# An antibody Fv against a T9SS sorting domain

An arginine stands out from one strand of the target, a T9SS type A sorting domain-containing protein from Prevotellaceae. It offers a binder a charged tip, a long flank to pack against and a backbone available for hydrogen bonds.

Target sequence: MTTIASDNFSRYQVSPNPTRDGYVNVRVELTELDALVLRLYAPNGALLQTEQHDADNYHATRLYLPVAGTYVLEMLSRGTKRSVKLIRR

Starting Fv: VH: QVQLKESGPGLVAPSQSLSITCTVSGFSLTDYTVNWVRQPPGKGLEWLGMIDLDDITEYNSALKSRLSISKDNSKSQVFLKMNSLHTDDTARYYCAREKRAFFGYWGQGTTLTVSS VL: DIQMTQSPASLSASVGETVTITCRASGNIAFFLAWYQQKQGKSPQLLVYYVKKLADGVPSRFSGSGSGTQYSLKINSLQPEDFGSYYCQHSHIFPLTFGGGTKLEIK

Predicted structure:
């Protein structure tokens, strides 16, 4: 890898995606113990919620997508960011 | 119609292992998460763990070292295994189907007694 | 882990009365809160999910409310079939946890 910045994300999964009832489980495995910040953005781009989870190497939580559309979930650890689209139909 | 039914050994000695089977019908285990819950006699409900449609598990933190949940999608069965049983593990054990993050369908439960 | 503190632990009431059961979460549960009813000798049944949505077939005399860490189940005009135990449960951050329960008995 050409970047030296720590990428603490070893694996992440969102399920179900798409969701029909708006409920999505988010699972994040980190290589080393760290806090996880989740930011959920609505289809219109507005920030709906931010969650901070205490340090762990495995984080599992649920999110609710209140209306149909495409959302963006940002996952942040140690200054590294990963994003995934969440779809509610 | 959605149905779940638990079956287990009934009576087990301390230090032995428990295996309970949840047989489901009316839905596919590839589409729904199944949760395990127990209730000691005269006491409240305690969540034990779950297995989702992709075989990912989550467990009760206090019991994690002794629990294993697995499933066989083709047989419509979910399995709960618990090692190193104590008399405090005496309870009614339920499986339940999760929808909208909550448990809308429950089995009738099966009683486990742990006694010497 | 998030703990659910449910009160009261037991409650006596007469048919026709209105009762309220409360549940406090030790952290934010983002509206992932449900209520279950359990009659003696039976499996639990979902009454209310996502704080205030009634499960199918649940009479409108049941209602849920709350936000943040404070949640309530209200039962208007108690009927004989409403006596039993009630449990709150969160399903936000794993592990999932139930409240300690409330036994609702006829006075």
């Amino acid at each position: 890898m050409t970047t030296i910045a720590s990428d603490n994300f070893s694996r992440y999964q969102v399920s179900p995606n798409p969701t029909r009832d708006g409920y999505v489980n988010v699972r994040v495995e980190l290589t080393e113990l760290d806090a996880l910040v989740l930011r959920l953005y609505a289809p219109n781009g507005a920030l709906l919620q931010t969650e901070q989870h205490d340090a762990d190497n495995y984080h599992a939580t649920r999110l609710y997508l209140p209306v149909a559309g495409t959302y963006v979930l940002e996952m942040l650890s140690r200054g590294t960011k990963r994003s995934v689209k969440l779809i509610r139909r | 119609q959605v149905q779940l039914k638990e079956s287990g050994p009934g009576l087990v000695a301390p230090s032995q292992s428990l295996s309970i089977t949840c047989t489901v019908s009316g839905f596919s285990l590839t589409d729904y998460t199944v949760n395990w819950v127990r209730q000691p006699p005269g006491k409240g409900l305690e969540w034990l763990g779950m297995i989702d449609l992709d075989d990912i598990t989550e467990y009760n933190s206090a019991l994690k070292s002794r629990l294993s949940i697995s499933k066989d999608n083709s047989k419509s069965q979910v399995f709960l295994k618990m090692n190193s049983l104590h008399t405090d593990d005496t309870a009614r054990y339920y499986c339940a189907r999760e929808k909208r993050a909550f448990f809308g369908y429950w089995g009738q439960g099966t009683t486990l007694t742990v006694s010497s | 882990d998030i703990q659910m503190t449910q009160s009261p632990a037991s409650l006596s009431a007469s048919v026709g009365e209105t009762v309220t059961i409360t549940c406090r979460a030790s952290g934010n549960i983002a509206f992932f809160l449900a209520w279950y009813q359990q009659k003696q000798g039976k499996s639990p049944q979902l009454l209310v999910y996502y704080v205030k949505k009634l499960a199918d077939g649940v009479p409108s005399r049941f209602s849920g409310s709350g936000s943040g860490t404070q949640y309530s189940l209200k039962i208007n005009s108690l009927q004989p079939e409403d006596f039993g135990s009630y449990y709150c449960q969160h399903s936000h951050i794993f592990p999932l946890t139930f409240g300690g329960g409330t036994k609702l008995e006829i006075k």

The structures and binding outcomes here are computational estimates, and none has been measured. Numbering runs sequentially along each chain. Binder residues are marked heavy or light, and the rest belong to the target.

The arginine is R62. At the start, it forms a salt bridge with heavy E98, while light CDR3 runs alongside A60 to R62. Both chains touch Y23, and heavy CDR2 gathers around R27.

## Around Y23, R27 and T61

Trial 1 pairs heavy E98D, shortening the partner of R62, with light Y50V, removing a ring that lies against Y23 and Y64. Introducing these swaps sharply decreases predicted affinity, and no reliable pose emerges. Shorter reach or lost packing could be responsible.

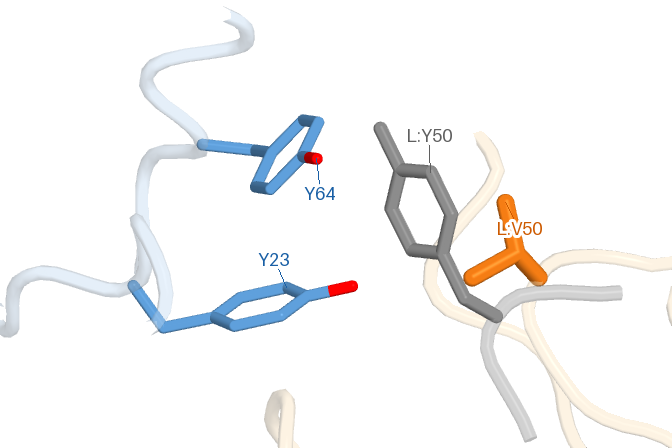
Light Y50V beside Y23 and Y64, with the old side chain gray, the new one orange and target residues blue. Throughout, dashed lines are the polar contacts of just the one model drawn; the text follows the consensus of the predictions, so the two can differ.

Trial 2 combines heavy E58F and light F32L. The glutamate bridges to R27 and hydrogen-bonds to target Y58, while the light-chain phenylalanine touches Y23 and R62 to Y64. Modeling suggests a large gain in affinity, and this becomes the current lead.

Heavy F58 lies across N25, R27 and A60, and light L32 keeps Y23 and R62. Heavy D52 leaves R27 to hydrogen-bond with S15, as heavy L53 and D54 settle against P16. This patch may prefer a broad nonpolar cover to salt bridges, though neither swap is tested alone.

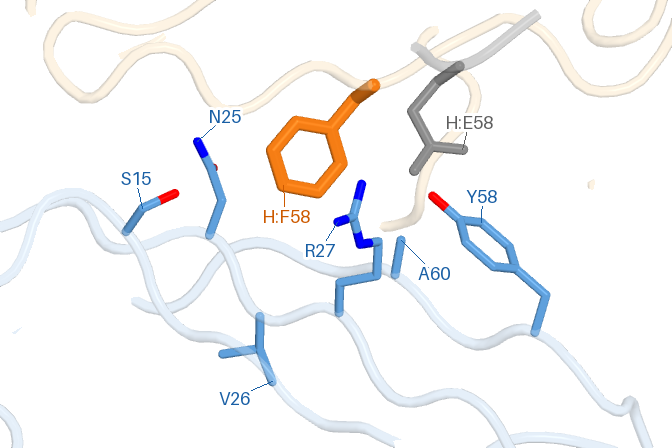
Heavy E58F among S15, N25, R27, Y58 and A60.

Trial 3 makes light I93T, where isoleucine rests on H53. The variant is a better predicted binder than the current lead and replaces it. Threonine packs against T61 instead, and its smaller, partly polar side chain probably suits that neighbor.

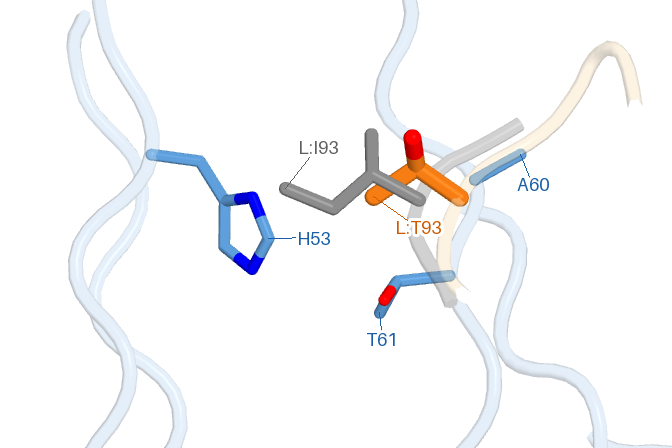
Light I93T near H53, A60 and T61.

## The A60 strand and the P16 loop

Trial 4 tries light H92E and light F94K. The histidine hydrogen-bonds to E51, the phenylalanine covers N25, A60 and T61, and both pair with the target backbone. Introducing the two greatly lowers predicted affinity, leaving no dependable pose. Plausibly, glutamate repels E51 and lysine replaces the ring poorly.

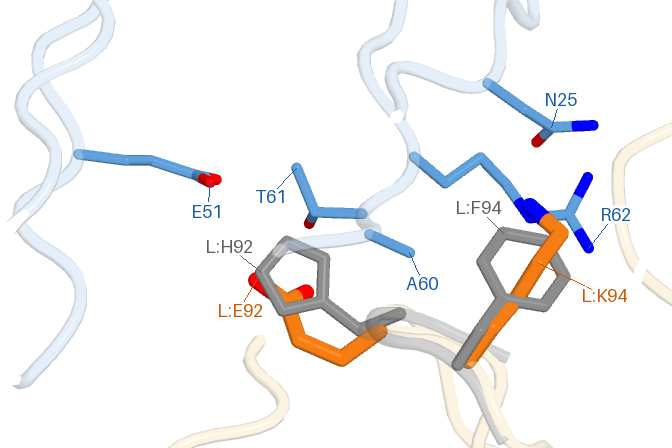
Light H92E and F94K laid onto the earlier pose, by N25, E51 and A60 to R62.

Trial 5 joins heavy D54N to heavy A101S. The aspartate touches P16 and bonds to the N17 backbone, while the alanine sits against Y23 and R62. Modeling suggests a steep loss of affinity and cannot place the binder confidently. The contacts do not explain why such modest changes cost so much.

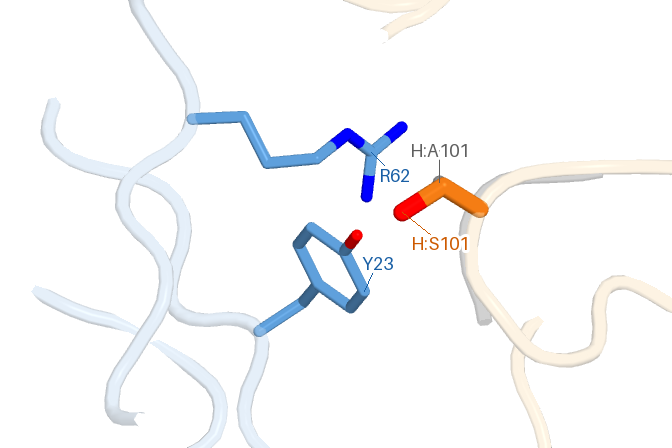
Heavy A101S laid onto the earlier pose, by Y23 and R62.

Trial 6 makes heavy F58E and light L32F, restoring the starting residues where the current lead covers N25, R27 and A60, and Y23, respectively. The variant is a much worse predicted binder. Glutamate recovers R27 and target Y58, but heavy D54 loses P16 and N17, and heavy D31 loses a salt bridge to R20. As in trial 2, this pair seems to influence how the heavy chain meets the loop.

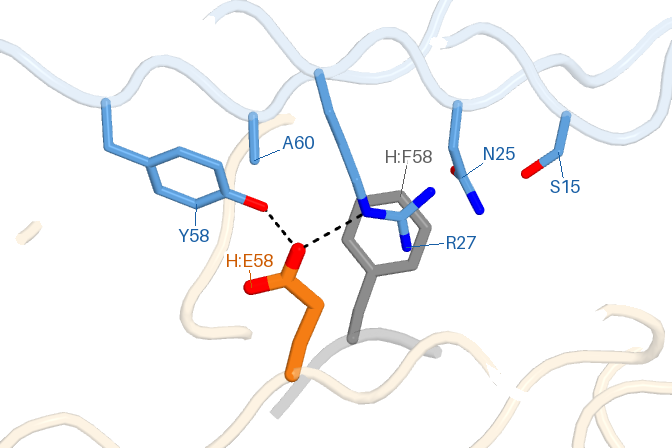
Heavy F58E among S15, N25, R27, Y58 and A60.

Trial 7 couples heavy T57A, whose backbone bonds to R27, with light F94Y, at the ring over N25, A60 and T61. Introducing them cuts predicted affinity sharply. The pose shifts: tyrosine hydrogen-bonds to R62, but the backbone pairing with A60 goes, as do heavy-chain contacts with S15, P16 and R20. Heavy A57 makes no lasting contact. Either swap might cause the displacement.

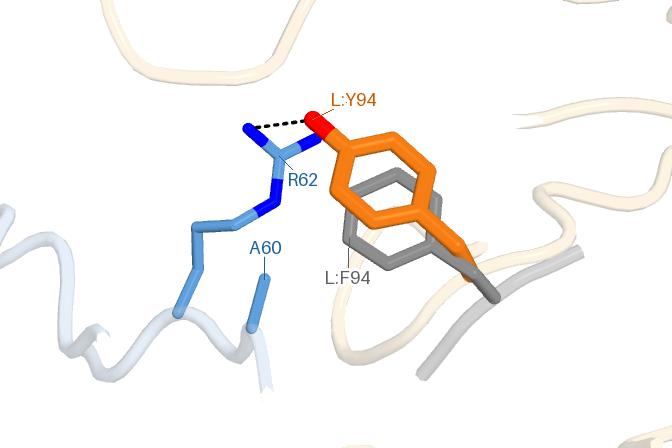
Light F94Y by A60 and R62, with the old binder laid onto the new pose.

Trial 8 is heavy R100G alone, at a residue whose backbone bonds to D21. In the model, the binder loses much of its affinity. Glycine only grazes D21 and Y23, and contacts elsewhere with R20, P16 and Y23 disappear. Added flexibility may unsettle heavy CDR3 and its neighbors.

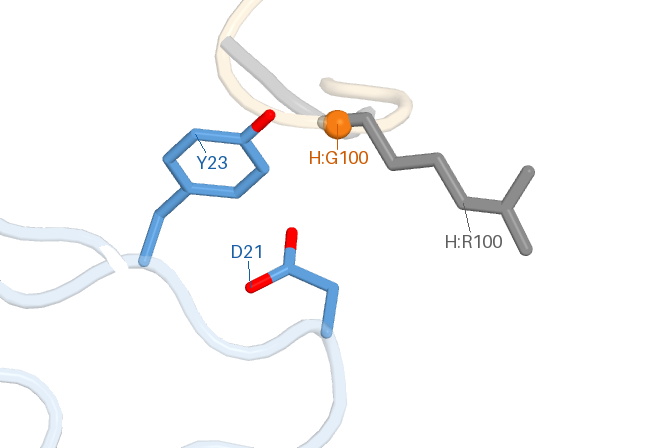
Heavy R100G beside D21 and Y23.

## Heavy CDR2 and the light-chain contacts

Trial 9 brings together heavy D54I, at the contact with P16 and N17, and light L32T, at Y23. The variant is predicted to bind far worse than the current lead, with no settled pose. An isoleucine side chain cannot hydrogen-bond, and threonine offers less nonpolar surface, so both could contribute.

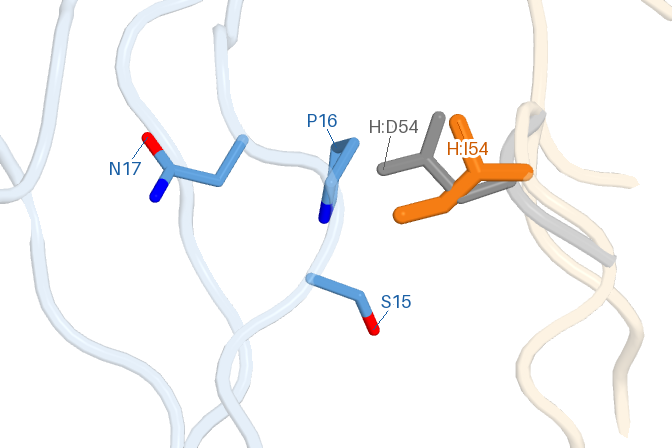
Heavy D54I laid onto the earlier pose, by S15, P16 and N17.

Trial 10 enlarges two residues with heavy L53F and light S91R. The leucine leans on P16, and the serine hydrogen-bonds to R62. Introducing these swaps strongly reduces computed affinity, and the pose is uncertain. Crowding is plausible, as is repulsion between the new arginine and R62.

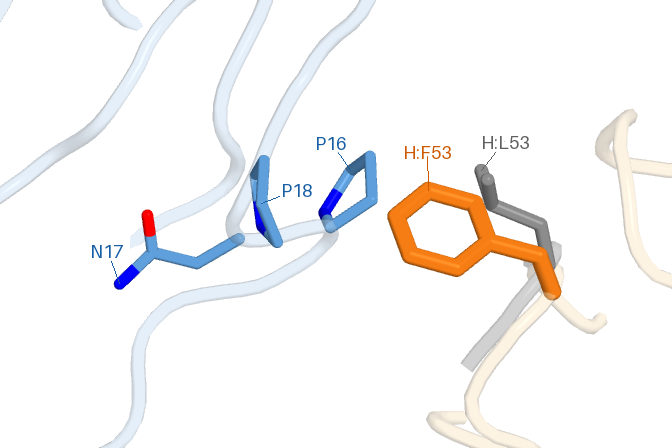
Heavy L53F laid onto the earlier pose, by P16, N17 and P18.

Trial 11 makes heavy M50V, where methionine just brushes N25, and heavy F58M, at the ring over N25, R27 and A60. Modeling suggests a large loss of affinity. In a shifted pose, valine finds no steady partner, the new methionine only skims target Y58, and contacts with S15, P16 and R20 are lost. Taken with trial 6, this suggests the ring helps position the heavy chain.

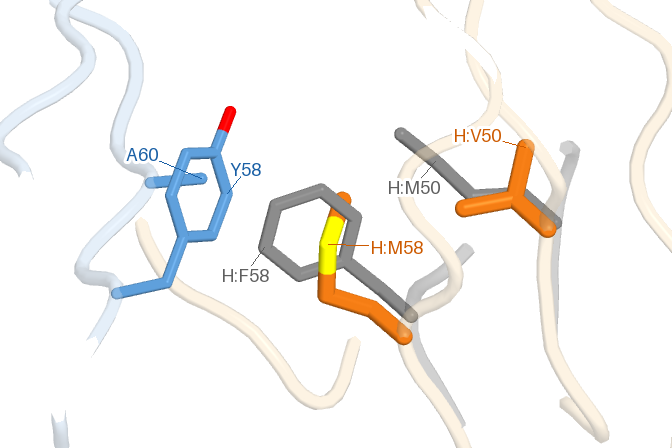
Heavy M50V and F58M near target Y58 and A60, with the old binder laid onto the new pose.

Trial 12 combines heavy D54I, at P16 and N17, with light F94G, at N25, A60 and T61. This variant is a far weaker predicted binder and has no trustworthy pose. Losing a hydrogen-bonding group and a whole ring probably weakens two separate patches.

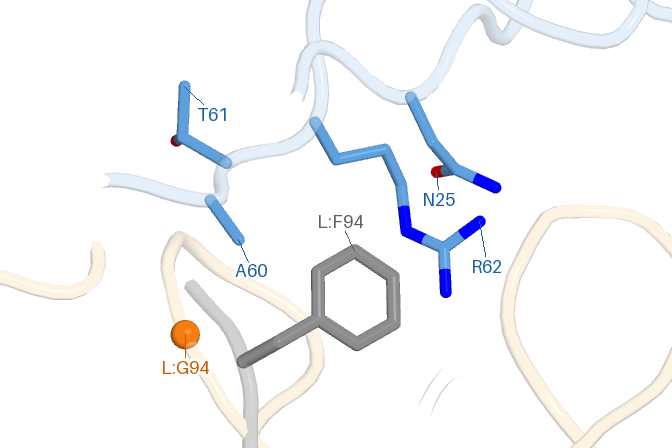
Light F94G laid onto the earlier pose, by N25 and A60 to R62.

## The light chain around Y23, E51 and R62

Trial 13 tests light L32Y, where leucine touches Y23. Introducing it decreases predicted affinity. Tyrosine reaches Y23 and R62, but light Y50 loses its hold on Y23, and light S91 loses a hydrogen bond to R62. The larger ring seems to make its contacts at its neighbors' expense.

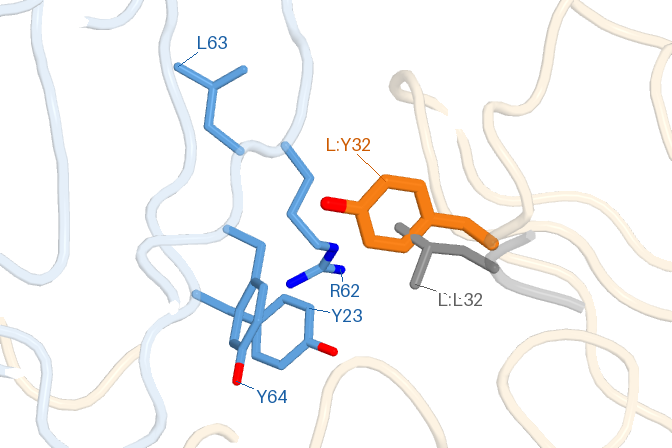
Light L32Y among Y23, R62, L63 and Y64.

Trial 14 pairs heavy D52E, lengthening the partner of S15, with light F94L, replacing the ring on N25, A60 and T61. Modeled affinity falls steeply, and no convincing pose is found. Every replacement of light F94 accompanies a large predicted loss, which suggests the ring matters, although a second swap is always present.

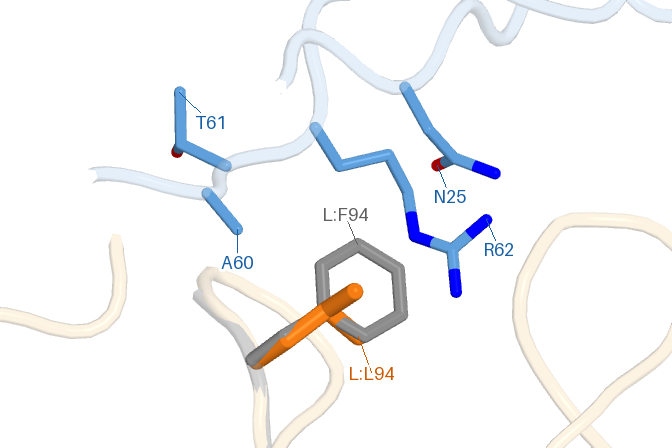
Light F94L laid onto the earlier pose, by N25 and A60 to R62.

Trial 15 makes heavy I56V, against Q13 and S15, and light H92K, at the hydrogen bond to E51. The variant is a better predicted binder and becomes the current lead. Valine keeps both contacts. Lysine forms a salt bridge with E51, preserves the backbone pairing and adds a bond to the R62 backbone, while light L32 also reaches R62. The charge pair is an attractive explanation, but the valine may contribute.

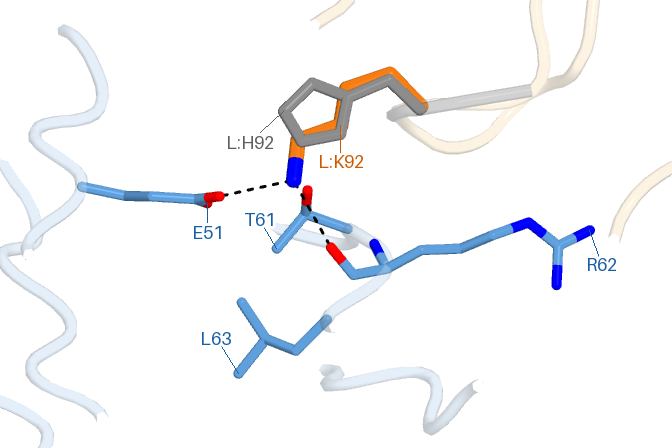
Light H92K with E51, T61, R62 and L63.

Trial 16 tries light L96Y, where leucine scarcely reaches R62. Introducing it greatly decreases predicted affinity. Tyrosine gains a hydrogen bond to R62, but that arginine loses packing from heavy A101 and light F94 and a bond from light S91. The bulky ring probably disturbs an already well-filled site.

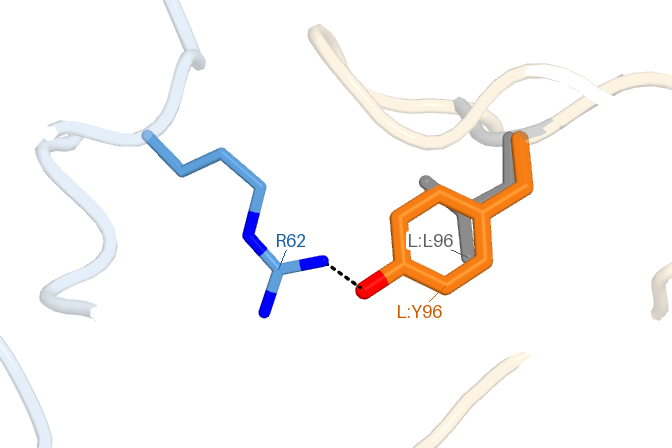
Light L96Y beside R62.

## The whole interface

The best design is the trial 15 variant, carrying heavy I56V and E58F with light F32L, H92K and I93T. It is predicted to bind far better than the start, with a confidently modeled interface.

Final Fv: VH: QVQLKESGPGLVAPSQSLSITCTVSGFSLTDYTVNWVRQPPGKGLEWLGMIDLDDVTFYNSALKSRLSISKDNSKSQVFLKMNSLHTDDTARYYCAREKRAFFGYWGQGTTLTVSS VL: DIQMTQSPASLSASVGETVTITCRASGNIAFLLAWYQQKQGKSPQLLVYYVKKLADGVPSRFSGSGSGTQYSLKINSLQPEDFGSYYCQHSKTFPLTFGGGTKLEIK

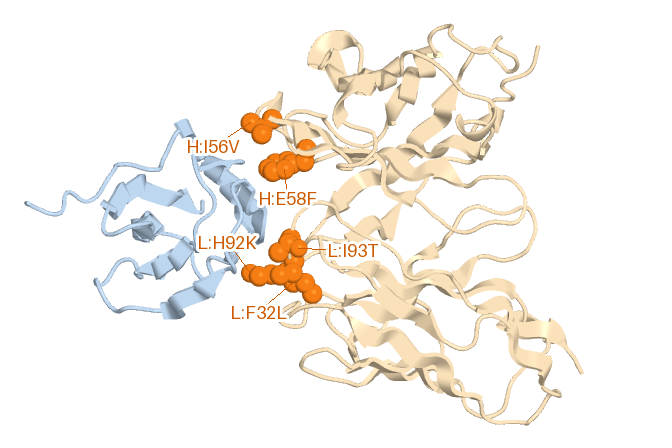
The final complex, with the target pale blue, the binder pale orange and side chains changed from the start as orange spheres.

The predictions favor enclosing R62 with a glutamate at heavy 98 and small residues at heavy 101 and light 91. Along that strand, they favor light CDR3 backbone pairing, with lysine at light 92 facing E51, threonine at light 93 on T61 and phenylalanine at light 94 over A60. Y23 is best served by leucine at light 32 beside tyrosine at light 50.

On the heavy side, the favored arrangement puts a phenyl ring at heavy 58 across N25, R27 and A60. Aspartates at heavy 31, 52 and 54 meet R20, S15 and the N17 backbone, while aliphatic residues at heavy 53 and 56 cover P16, Q13 and S15. Many of these preferences rest on paired swaps or on contacts alone.

The single swaps give the clearest warnings: the predictions disfavor glycine at heavy 100, and tyrosine at light 32 or 96, where a new contact with R62 comes at the cost of several existing ones.